Antibody variants against the phage tail tube protein GTA-gp10

The site on the phage tail tube protein GTA-gp10 posed a problem of mixed chemistry. Its helices and a short loop set nonpolar side chains among serines and charged groups, so an antibody Fv had to cover greasy surface without leaving polar atoms stranded. All structures and outcomes described here were computed, and none was measured in the laboratory.

Target sequence: MVNRHRGEICAMLDGREWTLCLTLGALAELEASFGAEDLAVLLRRFSASPLSAGDIIKIVAAGLRGGGNEIAASEVAQMRTEGGVTGFARIVSELLSATFGESKSQLPAVNN

Starting Fv: VH: QITLKESGPTLVKPTQTLTLTCTFSGFSLSKSGVSVSWIRQPPGKALEWLASIAFNDLKFYNPSLKSRLTVTKDTSKNQVVLTMTNMDPVDTATYYCARISSIEPTYWGQGTLVTVSS VL: DIQMTQSPSSLSTSVGDRVTITCRASQDIGEYLAWYQQKPGKAPKLLIYDIYSGAVGVASRFSGSGSGTDFTFTISSLQPEDVATYFCQQFDSLPHTFGQGTKLEIK

Folding the sequences together gives this model.
């Protein structure tokens, strides 16, 4: 059972259940990967433009590592889930929702 | 089924304010990773992105037009509204609203032609 | 703003021919480029997303390649229903910008 209050989600990958979480360490990793100075810039990056397939792989890999798994982005790129690419998109959407929420109360203001 | 439809005036006089409404169904603008964009196309010319509004109410504007544009959403009505002030004949174009996603099918409204003339 | 330059501006060719259209960005946009098809009076339709040619519901004859500043869109065997204008869009940075388009016709 995952704890959404901690930003955890559950996903089925390669026929198994995995816990994903964008921990502070996972977020720092993504900030570096996307050239973002802080969390507000990272959120703006994810909101301003569509995510590429490469972006999705990075986010899933960071979430898996934050969920306690030792896994490389290249391994994630070969994983399978129900719905293929669309399935990965839904996993990313759930992970970002669990991390950033639909409310802005816990995040700094983000300028347009 | 996901649909989007633009509505509003088709003829606007110079200096007037244009208000366009995008009414959509089949998706929620409150889910992460979803945004609605306004894009226009002058007759025979390239598409031009105007503004976007994201699930977290973040708003993004084309810098060349930012002082003239406002985008808002009403999730209870499944609507996104674009307001563009001080219209000019060069703003004559087909205006589209779209849900654009890199990993799900993109969905565009049919477009509405807005003509700006006296 | 990132400028997108397409070539050619128009192309007339035969059914069954291979079609190649290029797009150049004024700065490095990595892999953040999309290809669209637009028929007269219709909204654009996404054909190619940057690193997977199999966008959902898109015919396999459409493909894209490239990275950085130089990108290529290919129709492997032109069909009658492919008569349209094709254009690229960068989505690396705001404002998202579009190429001017390539009008494709059949001889």
């Amino acid at each position: 059972m995952v704890n959404r209050h901690r930003g955890e989600i559950c996903a089925m990958l390669d026929g198994r259940e995995w816990t994903l979480c964008l921990t502070l360490g996972a977020l720092a990793e993504l900030e570096a990967s996307f050239g973002a100075e802080d969390l507000a810039v990272l959120l703006r990056r994810f909101s301003a433009s569509p995510l590429s397939a490469g972006d999705i792989i990075k986010i899933v890999a960071a979430g898996l590592r934050g969920g306690g798994n030792e896994i490389a982005a290249s391994e994630v790129a070969q994983m399978r889930t129900e719905g293929g690419v669309t399935g990965f998109a839904r996993i990313v959407s759930e992970l970002l929702s669990a991390t950033f929420g639909e409310s802005k109360s816990q995040l700094p203001a983000v300028n347009n | 089924q996901i649909t989007l439809k633009e509505s509003g005036p088709t003829l606007v006089k110079p200096t007037q304010t244009l208000t366009l409404t995008c009414t959509f169904s089949g998706f929620s603008l409150s889910k992460s990773g979803v945004s609605v964009s306004w894009i226009r196309q002058p007759p025979g010319k390239a598409l031009e992105w105007l503004a976007s509004i994201a699930f977290n109410d973040l708003k993004f504007y084309n810098p060349s037009l930012k002082s003239r544009l406002t985008v808002t959403k009403d999730t209870s009505k499944n609507q996104v509204v674009l307001t563009m002030t001080n219209m000019d004949p060069v703003d004559t174009a087909t205006y589209y609203c779209a849900r654009i996603s890199s990993i799900e099918p993109t969905y565009w409204g049919q477009g509405t032609l807005v003509t700006v003339s006296s | 703003d990132i400028q997108m330059t397409q070539s050619p501006s128009s192309l007339s060719t035969s059914v069954g021919d291979r079609v190649t259209i290029t797009c150049r960005a004024s700065q490095d946009i990595g892999e953040y480029l999309a290809w669209y098809q637009q028929k007269p009076g219709k909204a654009p339709k996404l054909l190619i997303y940057d690193i997977y040619s199999g966008a959902v519901g898109v015919a396999s004859r459409f493909s894209g390649s490239g990275s950085g500043t130089d990108f290529t869109f290919t129709i492997s065997s032109l069909q009658p229903e492919d008569v349209a204008t094709y254009f690229c869009q960068q989505f690396d940075s705001l404002p998202h910008t579009f190429g001017q388009g390539t009008k494709l016709e059949i001889k």

Heavy and light chain residues carry the prefixes H: and L:, and target residues carry none. Numbering is sequential along each chain. Each candidate was compared with its parent, the best design up to that point.

The first candidate, L:Tyr32Trp, was predicted to impair binding. In the parent, this CDR-L1 tyrosine hydrogen-bonded to Arg45 and Asp55 and lay against Ser52 and Asp55. The variant could not be placed reliably, but tryptophan lacks the hydroxyl that can both donate and accept a hydrogen bond, which may have mattered beside that charged pair.

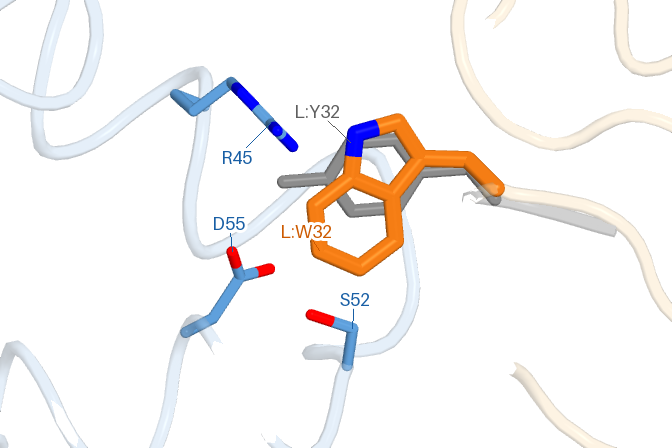
L:Tyr32Trp is overlaid on the parent's pose near Arg45, Ser52 and Asp55, with the old side chain gray, the new one orange and target residues blue. These views use one predicted model apiece and draw its polar contacts as dashes; a bond that most other predictions lack is treated as absent in the text.

Pairing H:Tyr61Val with L:Ile51Val lowered predicted affinity. The CDR-H2 tyrosine had only grazed Asn112, and the CDR-L2 isoleucine had made no consistent target contact. With no dependable model of the variant complex, the contacts did not explain the loss, and the starting design remained the parent.

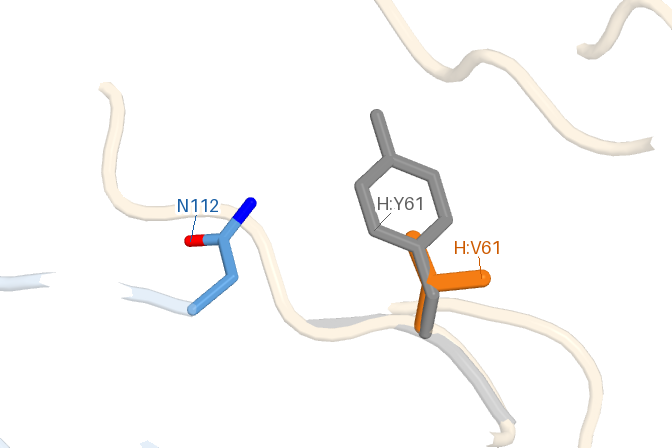
H:Tyr61Val is overlaid on the parent's pose beside Asn112.

H:Phe55Trp, in CDR-H2, was predicted to improve binding greatly. Phenylalanine had merely brushed Ser47 and Gly101, whereas tryptophan settled against Phe46 and Ser47 at the end of a helix. The larger indole probably reached surface that the phenyl ring had left uncovered. This candidate became the parent.

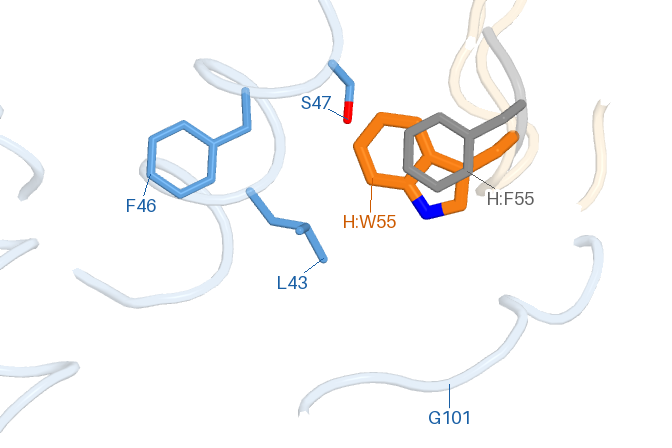
H:Phe55Trp is shown with Leu43, Phe46, Ser47 and Gly101.

The next candidate combined H:Ser101Tyr and H:Ser102Leu in CDR-H3, and the calculation strongly favored it. The serines had made only glancing contact, H:Ser101 with Pro50 and H:Ser102 with Leu51, Ile56 and Ala89. Now the tyrosine rested on Ser93, the leucine nestled among Leu51, Ala89, Val92 and Ser93, and H:Trp55 also reached Leu96. Larger side chains plausibly buried this mostly nonpolar patch better, although their separate shares could not be assigned. Both mutations were carried forward.

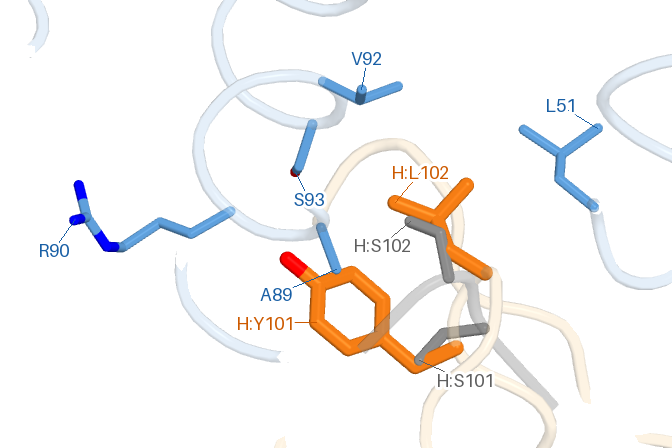
H:Ser101Tyr and H:Ser102Leu are shown with Leu51, Ala89, Arg90, Val92 and Ser93.

With H:Leu102Gln, predicted affinity was far lower. No trustworthy pose emerged to show what became of the leucine's contacts with Leu51, Ala89, Val92 and Ser93. Glutamine is comparable in size, but its amide is costly to bury without hydrogen-bond partners. The position therefore seemed to need nonpolar bulk, which the earlier serine had also lacked.

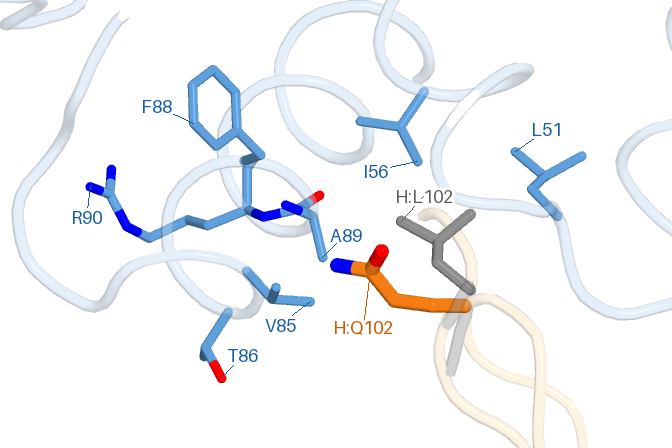
H:Leu102Gln is overlaid on the parent's pose among target residues including Leu51, Ile56, Val85 and Ala89.

H:Ile100Glu together with L:Phe91Glu was strongly disfavored by the calculation. Both original side chains had leaned on Pro50, and the backbone of L:Phe91 had hydrogen-bonded to Ser49. The variant's binding mode was uncertain. Neighboring carboxylates would be expected to repel each other and to suit a proline ring poorly, but either mutation could have caused most of the loss.

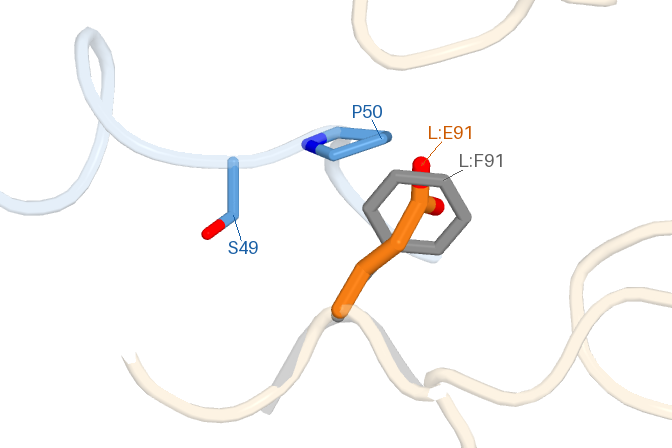
L:Phe91Glu is overlaid on the parent's pose beside Ser49 and Pro50.

A candidate carrying H:Ser32Asn and H:Phe60Asp was predicted to impair binding severely. In CDR-H1, the serine had sat against Ser93, Leu96 and Ser97, bonding through its own backbone to Ser93 and also to the backbone of Ser97. Asparagine kept the first bond but exchanged the second for one to the Gly101 backbone. In CDR-H2, aspartate traded phenylalanine's packing on Arg44, Ser47 and Ala48 for a salt bridge to Arg44. Elsewhere, H:Trp55 lost Leu96 and H:Ile103 gained Ala89. The salt bridge may have been poor compensation for the ring, though neither mutation was tested alone.

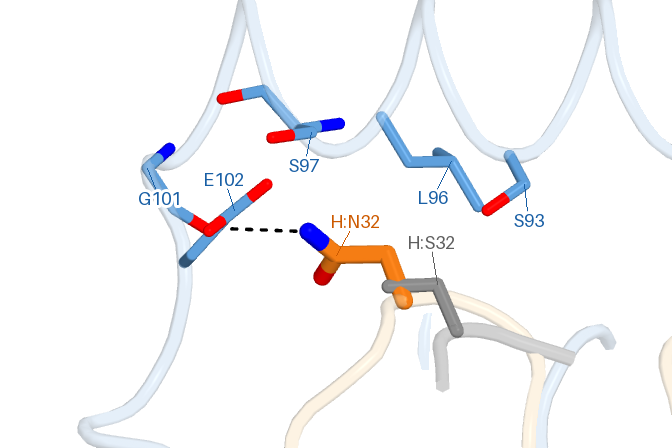
H:Ser32Asn is shown with Ser93, Leu96, Ser97, Gly101 and Glu102.

Combining H:Ser32Lys with H:Glu104Asp gave much lower predicted affinity. Lysine, like asparagine, retained the backbone bond to Ser93, stopped packing on that residue and bonded to the backbone of Gly101 instead of Ser97. H:Glu104 had only skimmed Thr86 and Ala89, while aspartate lay against Thr86 and hydrogen-bonded to it. A long, charged side chain may have fitted badly against the helix, but the two effects could not be separated.

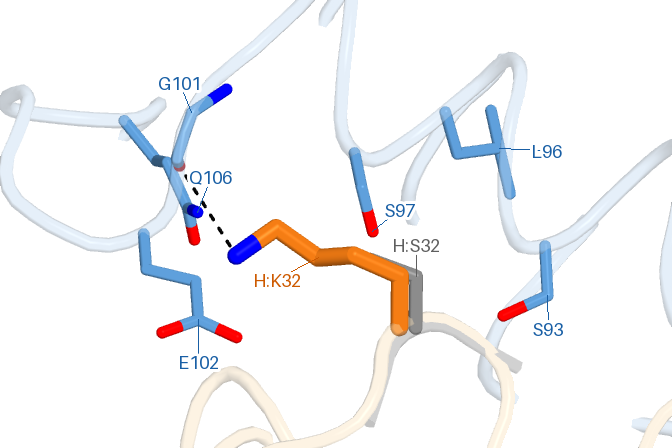
H:Ser32Lys is shown with Ser93, Leu96, Ser97, Gly101, Glu102 and Gln106.

H:Ile100Tyr left predicted affinity about the same. Tyrosine preserved isoleucine's contact with Pro50, added packing on Ser49 and hydrogen-bonded to the backbone of Ser47, Ala48 and Ser49. Those bonds may only have repaid the cost of stripping water from the groups involved. The parent kept its isoleucine.

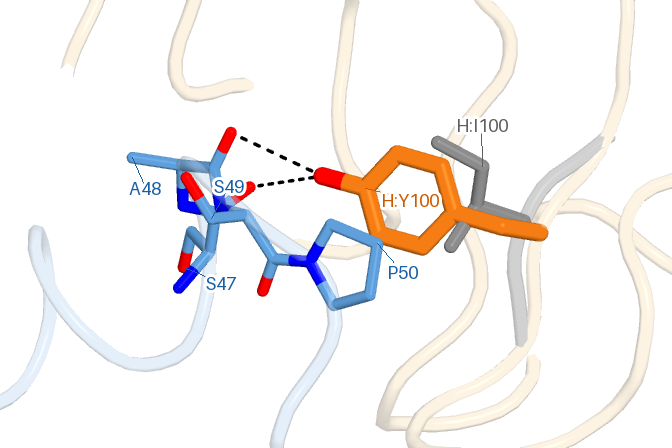
H:Ile100Tyr is shown with Ser47, Ala48, Ser49 and Pro50.

H:Lys31Thr, in CDR-H1, was favored by the calculation. Both side chains had only marginal contact with Ser93, although the variant gained packing between H:Glu104 and Ala89. The local contacts offered no explanation, so the benefit may have been indirect. The threonine was carried forward.

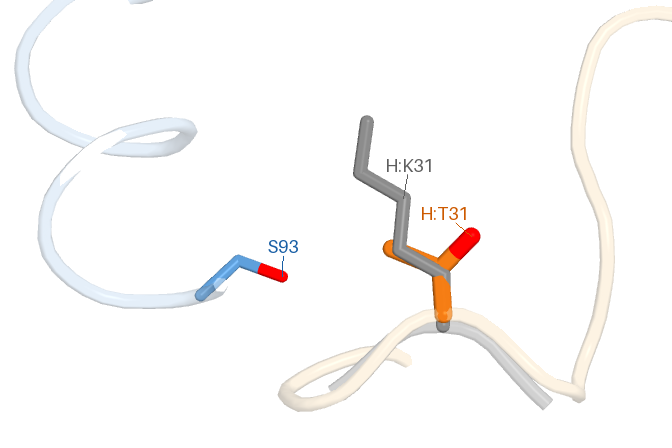
H:Lys31Thr is shown beside Ser93.

L:His96Trp, in CDR-L3, made no appreciable difference to predicted binding. Histidine had both touched Ser49 and hydrogen-bonded to it, whereas tryptophan covered Ala48 and Ser49 without the bond. Broader packing apparently balanced the lost polar interaction, and the mutation was not retained.

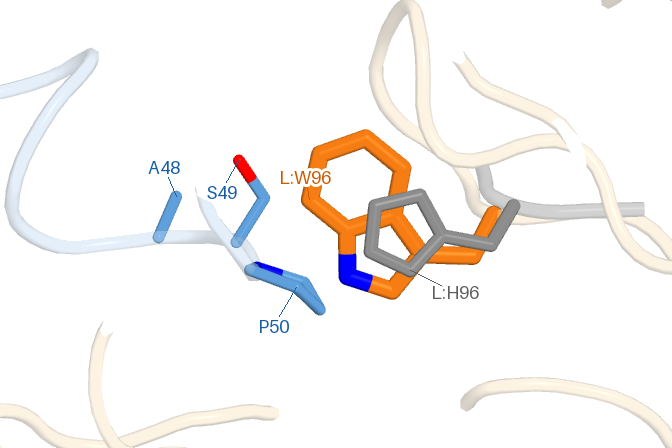
L:His96Trp is shown with Ala48, Ser49 and Pro50.

For H:Ser32Asp, predicted affinity fell sharply. Aspartate preserved the backbone bond to Ser93 and the packing on Ser93, Leu96 and Ser97, and it made a bond to the Ser97 backbone that the current parent lacked. Farther away, H:Ile103 gained Ser52, but H:Ala54 lost Ser47, H:Trp55 lost Leu43 and H:Glu104 lost Ala89. Partly burying a charge beside Leu96 may have been costly and loosened the fit elsewhere.

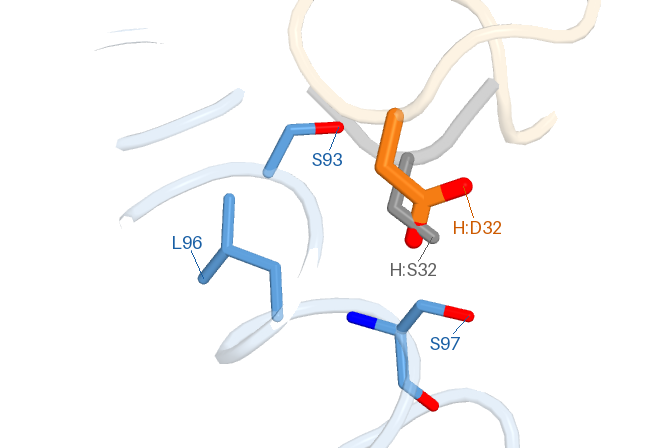
H:Ser32Asp is shown with Ser93, Leu96 and Ser97.

H:Ser32Pro with H:Tyr101Ser was heavily disfavored by the calculation. Proline still made the backbone bond to Ser93 but packed only on Leu96 and Ser97. The return to serine removed the tyrosine's contacts with Ala89 and Ser93 and supplied nothing steady in their place. The main-chain hydrogen bond between H:Leu102 and Leu51 also vanished, as did the bond from H:Glu104 to Thr86. This suggested a less secure seat for CDR-H3, to which either mutation could have contributed.

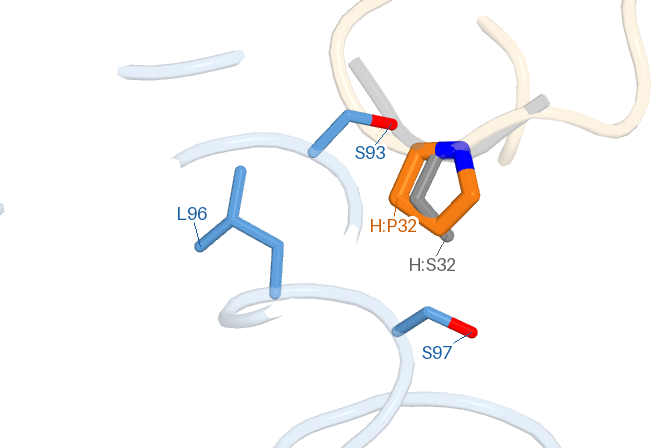
H:Ser32Pro is shown with Ser93, Leu96 and Ser97.

L:Tyr32Ile was predicted to impair binding. Isoleucine scarcely reached Arg45, giving up the tyrosine's hydrogen bonds to Arg45 and Asp55 and its packing on Ser52 and Asp55. New contacts from the framework residue L:Tyr49 to Pro50 and Leu51 did not make up the difference. Like the tryptophan result, this pointed to a role for the phenolic hydroxyl.

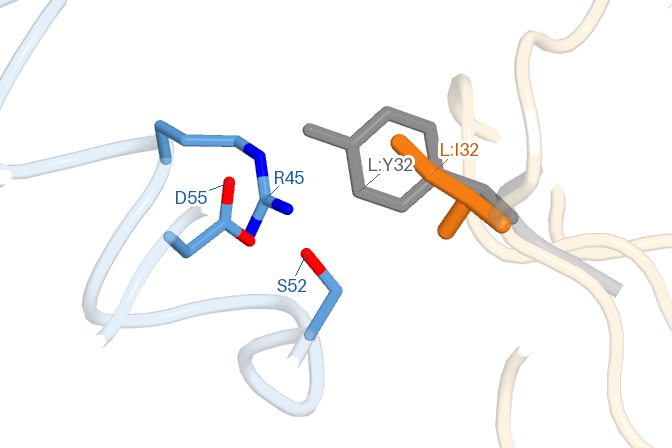
L:Tyr32Ile is shown with Arg45, Ser52 and Asp55.

H:Ser32Trp gave lower predicted affinity. The backbone bond to Ser93 survived, and the indole extended the serine's contacts to Leu43 and Phe100, but the antibody shifted on the target. H:Trp55 exchanged Leu43 for Phe46, H:Leu58 met Ser47 and L:Tyr49 met Val85. Making room for the ring probably cost more than its extra packing returned, and the serine stayed.

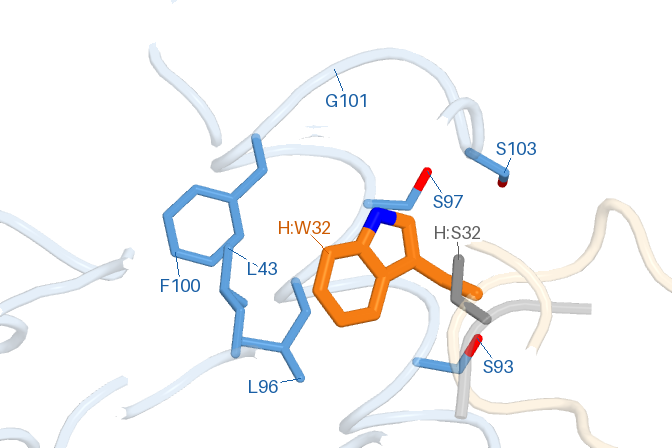
H:Ser32Trp is shown among target residues including Leu43, Ser93, Leu96, Ser97 and Phe100.

The best design overall carried H:Lys31Thr, H:Phe55Trp, H:Ser101Tyr and H:Ser102Leu, with the light chain unchanged. The calculation favored it over the start by a wide margin, and its interface was modelled with confidence.

Final Fv: VH: QITLKESGPTLVKPTQTLTLTCTFSGFSLSTSGVSVSWIRQPPGKALEWLASIAWNDLKFYNPSLKSRLTVTKDTSKNQVVLTMTNMDPVDTATYYCARIYLIEPTYWGQGTLVTVSS VL: DIQMTQSPSSLSTSVGDRVTITCRASQDIGEYLAWYQQKPGKAPKLLIYDIYSGAVGVASRFSGSGSGTDFTFTISSLQPEDVATYFCQQFDSLPHTFGQGTKLEIK

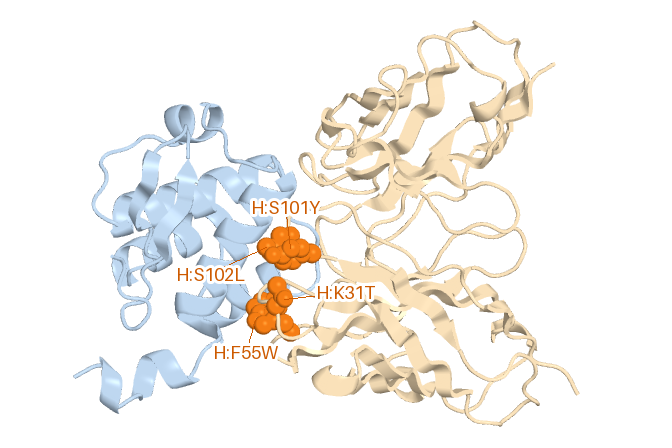
The whole final complex is shown with the target pale blue, the antibody pale orange and the side chains that differ from the start as orange spheres.

Against this target, the predictions favored substantial nonpolar or aromatic side chains on the helices: H:Trp55 against Leu43 and Ser47, and H:Leu102 among Leu51, Ala89 and Val92. H:Tyr101 and H:Ile103 flanked that leucine, although the tyrosine was never changed alone and the isoleucine was never varied. Around the loop, the preferred design had H:Phe60 over Arg44, Ser47 and Ala48, with H:Ile100 and L:Phe91 on Pro50. H:Tyr100 and L:Trp96 were tolerated nearby without gain.

Among polar residues, the predictions favored a small, neutral H:Ser32 against the helix bearing Ser93, L:Tyr32 bonded to Arg45 and Asp55, and H:Thr31 over lysine at the edge. They argued against replacing H:Ser32 or L:Tyr32, against a polar substitute for H:Leu102 and, from paired mutations only, against acids in place of H:Phe60, H:Ile100 or L:Phe91.